# Varying a nanobody against a lysozyme inhibitor domain

The nanobody covers a patch of β-strands and adjoining loops on its target, a C-type lysozyme inhibitor domain-containing protein from Enterobacteriaceae. Charged, polar and hydrophobic side chains lie close together on this surface.

Target sequence: MRKITLLLAALSFSLLADTRIYQCDMTVSQVKNDQISRPTKADFGALVVDSGDQFYVVRGDDVLSSPYLAKRNGKLVGVGEDELIYNKSHDVYGVHSKNQSFFFDGCKEVG

Starting nanobody: QVQLVESGGALVQPGGSLRLSCAASGFPVSSYSMRWYRQAPGKEREWVAGISASGGNTKYEDSVKGRFTISRDDARNTVYLQMNSLKPEDTAVYYCAKAVFSFGDVEIDYWGQGTQVTVSS

The predicted pose of the binder on its target:
């Protein structure tokens, strides 16, 4: 069974080439009737693994994986298989549902 | 009335240094994510650097990392961009911007007027 080894090697190569890892603050806003509440900073941040066209958020026991992001109106955005909206705007990453928006900012590169 | 006023743009030789200032009025710079953008002739405006409200953490576009430093002075309500080791490709109009979190996105609430930086031998 060599398929797992090929997959790990491909991921490892991608991580070495273009990937950046950040420790970010997390802020949460409630969304109601397309209006966003005042952001509230969470007690804990998250790691953001940014490979350029995708990013992953590691938040406690959760891993949120963006799809490949596409440029739309000057912004990188995508809708994941989890039906969440993922976007990246330079120094801020976002993960959004119908009732909550998560923002990851204050990102400092680790390593 | 919210206003952002950039200053400090000049003509400099390659390898030189400049410090840009962005004086803000109408809001505290410490409460918002603040950014620098630049626009070279014939090109789209591009992000250069950002400084977060909380903790003052900074992030940079790859081509300026290690050469440019964004900072802020809360007492003067001013954001700075220290530019070292300037190259001809850094020639552009530089804009200060106030970012806000809006529904599902990050948007620019206000732009400054811009200040011209020219790097020429």
């Amino acid at each position: 069974m060599r398929k797992i080894t090929l997959l790990l090697a491909a991921l490892s190569f991608s991580l070495l080439a273009d990937t950046r890892i950040y420790q970010c603050d997390m802020t949460v806003s409630q969304v109601k009737n397309d209006q966003i509440s005042r952001p509230t900073k969470a007690d804990f941040g998250a790691l953001v693994v940014d490979s350029g066209d995708q990013f992953y958020v590691v938040r406690g026991d959760d891993v949120l994986s963006s799809p490949y992001l596409a440029k739309r109106n000057g912004k990188l955005v995508g809708v994941g298989e989890d039906e969440l909206i993922y976007n990246k705007s330079h120094d801020v990453y976002g993960v959004h549902s119908k009732n909550q928006s998560f923002f990851f900012d204050g990102c400092k590169e680790v390593g | 009335q919210v206003q952002l006023v950039e200053s400090g743009g000049a003509l400099v030789q390659p390898g030189g240094s400049l410090r840009l200032s962005c004086a803000a009025s109408g809001f505290p710079v410490s409460s918002y994510s603040m950014r620098w953008y630049r626009q070279a002739p014939g090109k789209e405006r591009e992000w250069v650097a950002g400084i977060s409200a909380s903790g003052g953490n900074t992030k940079y576009e790859d081509s300026v990392k290690g050469r440019f430093t964004i900072s802020r002075d809360d007492a003067r309500n001013t954001v700075y961009l220290q530019m070292n080791s300037l190259k001809p490709e850094d020639t552009a109009v530089y804009y200060c911007a106030k970012a806000v979190f809006s529904f599902g996105d990050v948007e620019i609430d206000y732009w400054g007027q811009g200040t011209q930086v020219t790097v020429s031998s």

All structures and outcomes here come from computer prediction, with no laboratory measurement. Residues are numbered sequentially along each chain, without an antibody numbering scheme. Each mutant carries substitutions in the nanobody and is compared with the baseline, the best design so far.

## D105P

In CDR3, the nanobody's D105 forms a salt bridge with target K75 and a hydrogen bond with target N87. With proline here, the mutant ranks lower and has no reliable predicted pose. Proline can make neither side-chain bond, and its ring may also distort the loop.

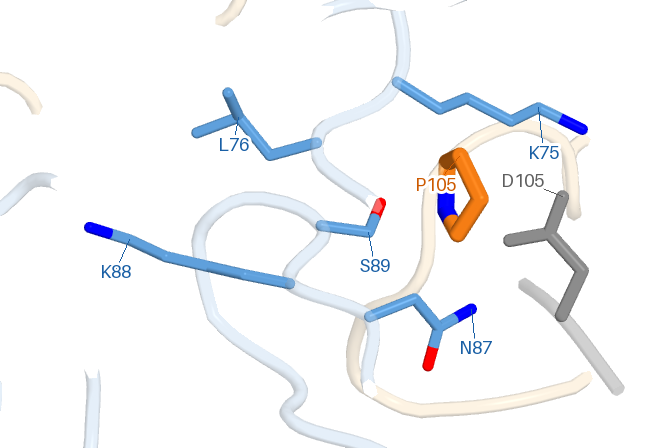
D105P laid onto the baseline pose near target K75, N87 and S89, with the old side chain gray, the new one orange and target residues blue. In every panel, a dashed line is a polar contact in that particular model; some don't hold up in repeat predictions, and the text doesn't count them.

## K59F

K59 in CDR2 lies against target Y22, H90 and D91, hydrogen bonding to Y93 and the backbone of H90. Phenylalanine ranks lower. The nanobody's placement becomes uncertain, plausibly because the ring offers neither lysine's hydrogen bonds nor its positive charge.

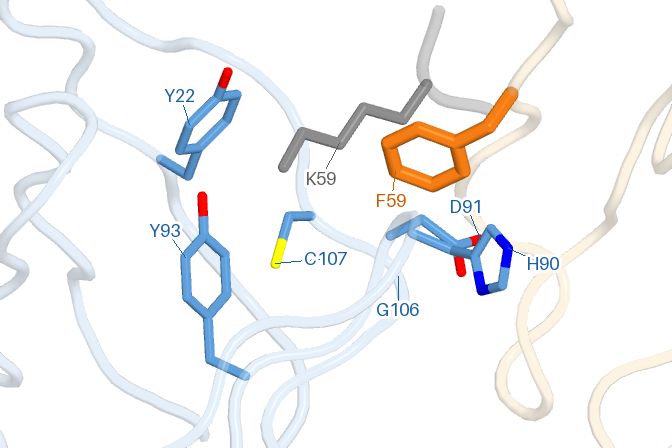
K59F beside target Y22, H90, D91 and Y93.

## R35D + V106S

R35 in CDR1 hydrogen bonds to target S89 and pairs with D91, while V106 in CDR3 rests against target S89, V92 and F103. Together the substitutions rank lower, with no dependable pose. Charge repulsion at target D91, lost hydrophobic contact or both could be responsible.

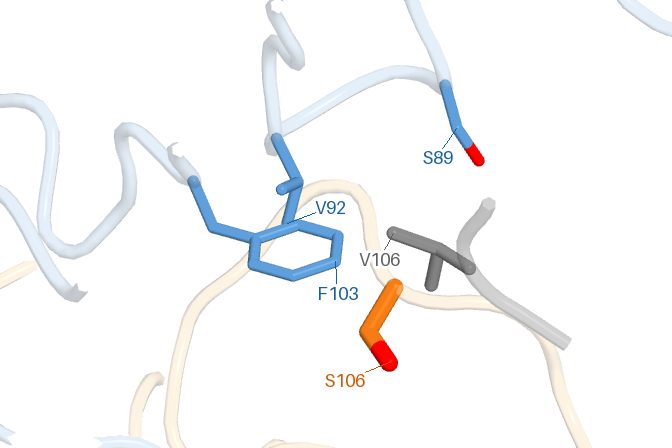
V106S laid onto the baseline pose near target S89, V92 and F103.

## S33R + E107D

S33 in CDR1 only grazes target D91, and E107 in CDR3 has similarly faint contact with target K75. This mutant ranks higher, and both substitutions enter the baseline.

The new R33 lies against target D91 and V92 and forms salt bridges with target D91 and D105, while the nanobody's D107 remains marginal. Arginine's reach toward two acidic groups is the likelier explanation, although neither substitution is tested alone.

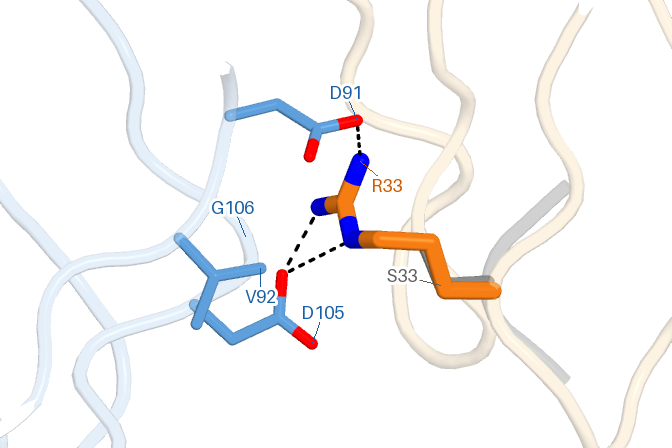
S33R with target D91, V92 and D105.

## R35Q + D105T

These substitutions replace R35, which bonds to target S89 and D91, and the nanobody's D105, which pairs with target K75. The result ranks far lower and cannot be placed with confidence. Neutral side chains cannot preserve either salt bridge, a probable cost whose division between the two sites is unknown.

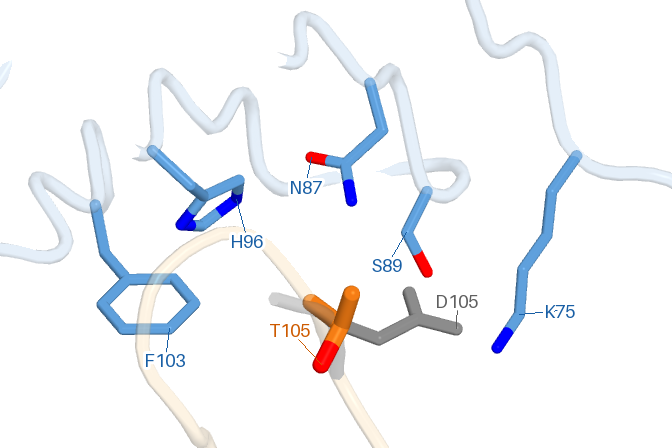
D105T laid onto the baseline pose near target K75, N87 and S89.

## S52E

S52 in CDR2 sits just within reach of target D105 and G106. Glutamate at this position ranks far lower. No trustworthy pose emerges, but a longer, negative side chain would probably be repelled by target D105.

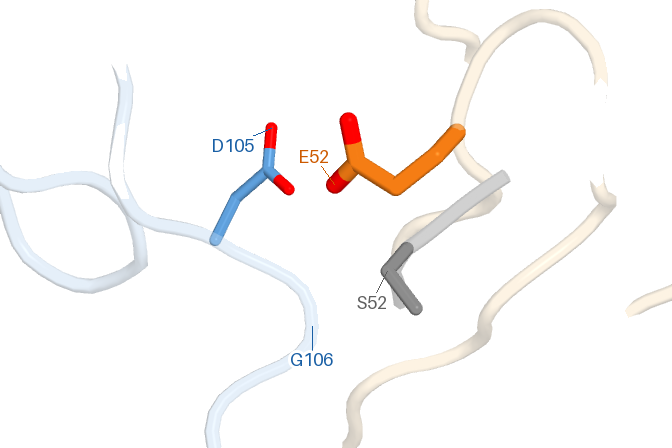
S52E beside target D105 and G106.

## G104I

G104 in CDR3 hydrogen bonds through its backbone to target N87. The isoleucine mutant ranks higher and becomes the baseline.

I104 keeps that bond in this model and adds contacts with target I85 and H96, while the nanobody's F103 gains contact with target D34. The branched hydrophobic side chain seems to cover surface that glycine leaves bare.

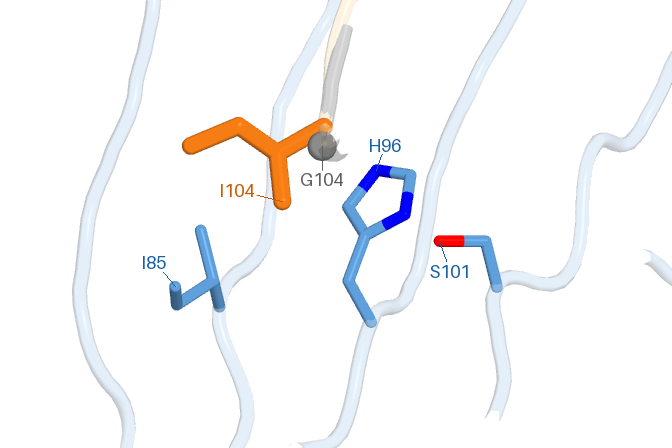
G104I with target I85, H96 and S101.

## G50E

G50 in CDR2 makes only glancing contact with target D91. Replacing it with glutamate gives a mutant that ranks far lower, its pose unresolved. There may be too little room for a side chain, particularly an acidic one next to an aspartate.

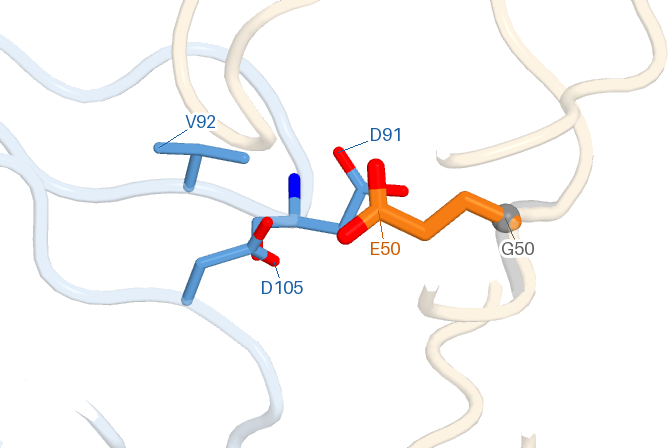
G50E laid onto the baseline pose near target D91, V92 and D105.

## F101W

The ring of F101 in CDR3 nestles among target P39, V92, F103 and D105. Tryptophan ranks far lower and leaves the binding pose in doubt. Although it is also aromatic, its larger double ring may fit this site poorly.

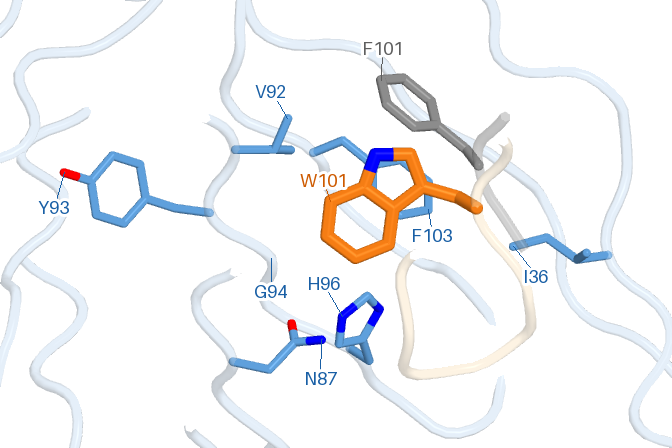
F101W with target I36, N87, V92, H96 and F103.

## F103L

The nanobody's F103, in CDR3, touches target V31 and D34. With leucine, the design ranks lower.

L103 retains only the V31 contact, suggesting that the broader ring covers this spot better. Elsewhere, nanobody D105 regains a hydrogen bond to target N87 and framework D62 loses its salt bridge to target R20, so the cause may not be purely local.

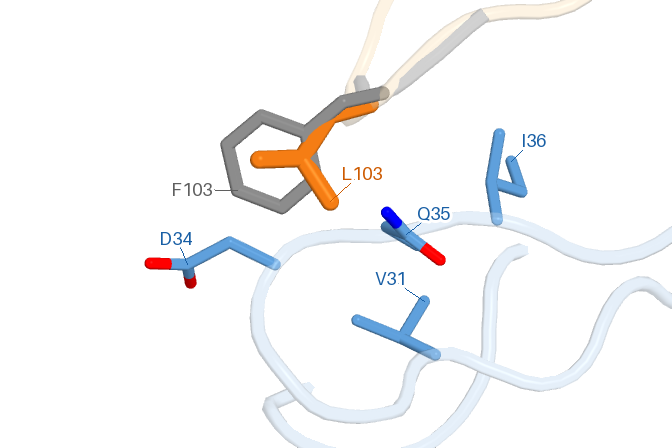
F103L beside target V31, D34, Q35 and I36.

## G55S

G55 in CDR2 has no consistent contact with the target. Serine ranks higher and is carried forward. S55 merely brushes target D25 and G106, so the contacts do not explain the gain; an effect on loop shape is possible.

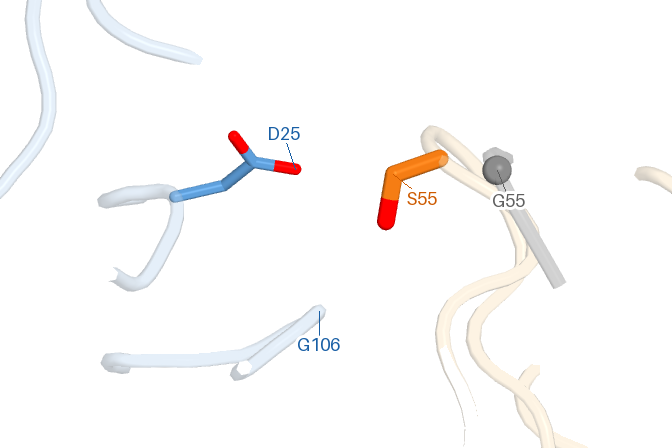
G55S near target D25 and G106.

## R33H + S55D

R33 bridges target D91 and D105 and touches V92, while the nanobody's S55 skims target D25 and G106. The double mutant ranks far lower, without a credible pose. Histidine is shorter than arginine and mostly uncharged, and aspartate brings negative charge near target D25. Either could account for the drop.

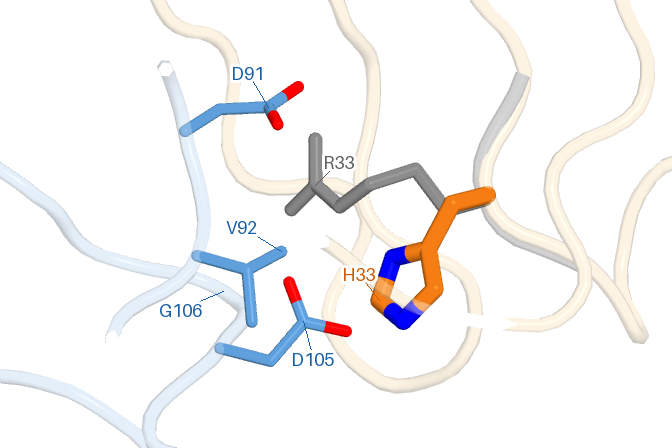
R33H laid onto the baseline pose near target D91, V92 and D105.

## F101W with S55 present

Tryptophan now replaces F101 in the baseline carrying S55, where the phenylalanine still meets target P39, V92, F103 and D105. Once again the mutant ranks far lower.

This time W101 is modelled against the same four residues, so the contacts alone give no explanation. A bulkier ring may reach the same neighbours while fitting them less well.

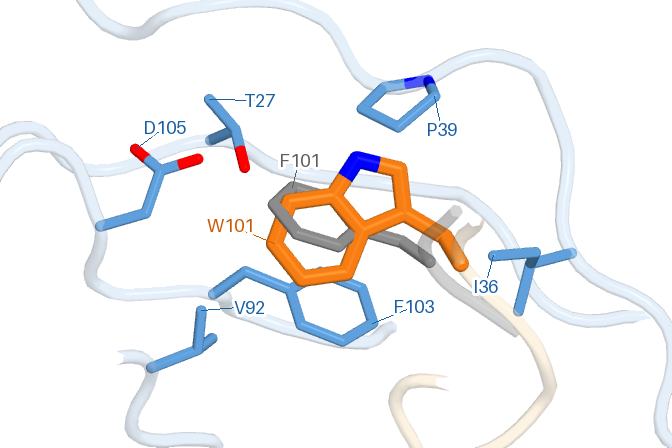
F101W among target T27, P39, V92, F103 and D105.

## K59Y

In the current baseline, K59 contacts target Y22 and D91 and hydrogen bonds to Y93 and the H90 backbone. The tyrosine mutant ranks far lower.

Y59 still touches target D91 but exchanges the other partners for target C107, bonding to its backbone. Nanobody F101 gains contact with target T27, and framework K65 loses its salt bridge to target E109. Taken with K59F, this suggests that the site suits a flexible, positive side chain better than an aromatic one.

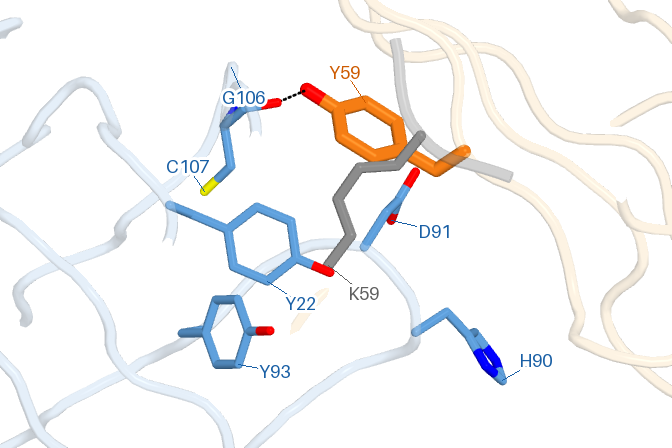
K59Y with target Y22, H90, D91, Y93 and C107.

## R33K + I51T

R33 pairs with target D91 and D105 and lies against V92, whereas I51 in CDR2 scarcely reaches target D91. The mutant ranks about the same, so the baseline keeps R33 and I51.

K33 preserves both salt bridges, and T51 stays peripheral. Nanobody R35 and S54 pick up contacts with target H90 and K41, respectively, while nanobody K59 loses its bond to the H90 backbone. A long, positive side chain appears to be what matters at position 33.

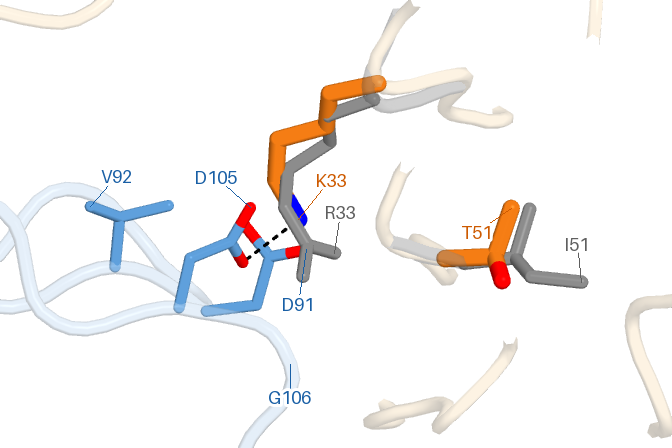
R33K + I51T near target D91, V92 and D105.

## N57P

N57 in CDR2 rests on target G106 and hydrogen bonds to its backbone. Proline ranks lower and is not kept. P57 touches target G106, C107 and K108 but makes no hydrogen bond. The wider contact apparently fails to offset the lost bond or the added backbone constraint.

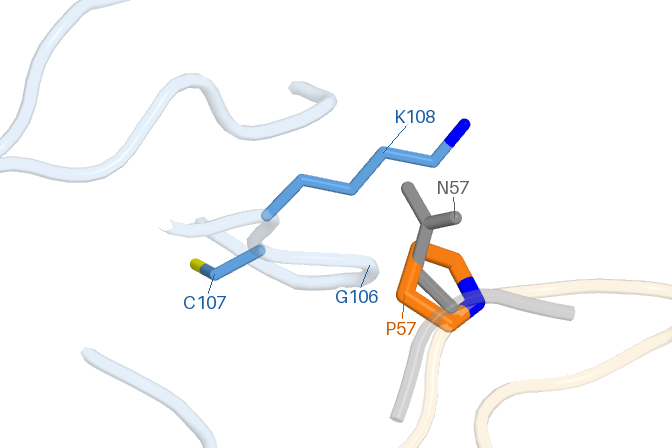
N57P beside target G106, C107 and K108.

## The final design: S33R + G55S + G104I + E107D

The best design overall ranks far higher than the starting nanobody, and its interface is predicted with moderate confidence.

Final nanobody: QVQLVESGGALVQPGGSLRLSCAASGFPVSSYRMRWYRQAPGKEREWVAGISASSGNTKYEDSVKGRFTISRDDARNTVYLQMNSLKPEDTAVYYCAKAVFSFIDVDIDYWGQGTQVTVSS

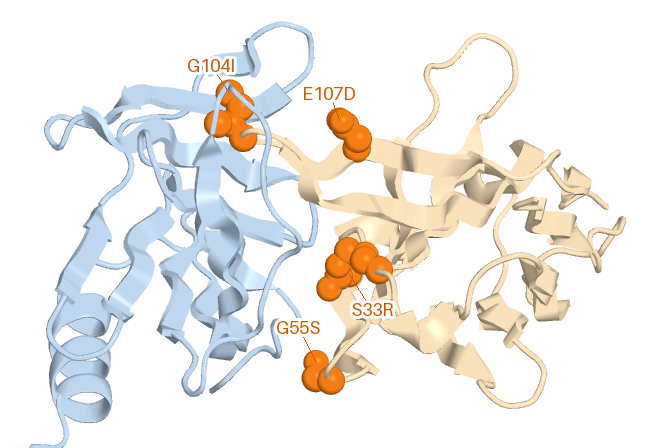
The whole final complex, with the target pale blue, the nanobody pale orange and the side chains changed by S33R + G55S + G104I + E107D as orange spheres.

## What this target wants from a binder

The predictions favor long, positive side chains facing the acidic patch at target D91 and D105. Nanobody R33 and R35 supply the salt bridges, and lysine looks acceptable at position 33. Nearby, nanobody K59 hydrogen bonds to target H90 and Y93, and nanobody N57 to the target's G106 backbone. Serine is preferred to glycine at nanobody position 55, for reasons the contacts leave open.

In CDR3, the models favor hydrophobic side chains of suitable size: phenylalanine at 101 against target P39, V92 and F103, phenylalanine at 103 against target V31 and D34, and isoleucine at 104 against target I85 and H96. Nanobody V106 adds contact with target S89 and V92. The loop's acidic D105 and D107 both pair with target K75 in the final model.

The predictions argue against glutamate at nanobody positions 50 and 52, aromatic rings at 59, tryptophan at 101, leucine at 103, and proline at 57 or 105. Removing the positive charge at 33 or 35, or placing aspartate at 55 or serine at 106, also looks unfavorable, though that evidence comes only from paired substitutions.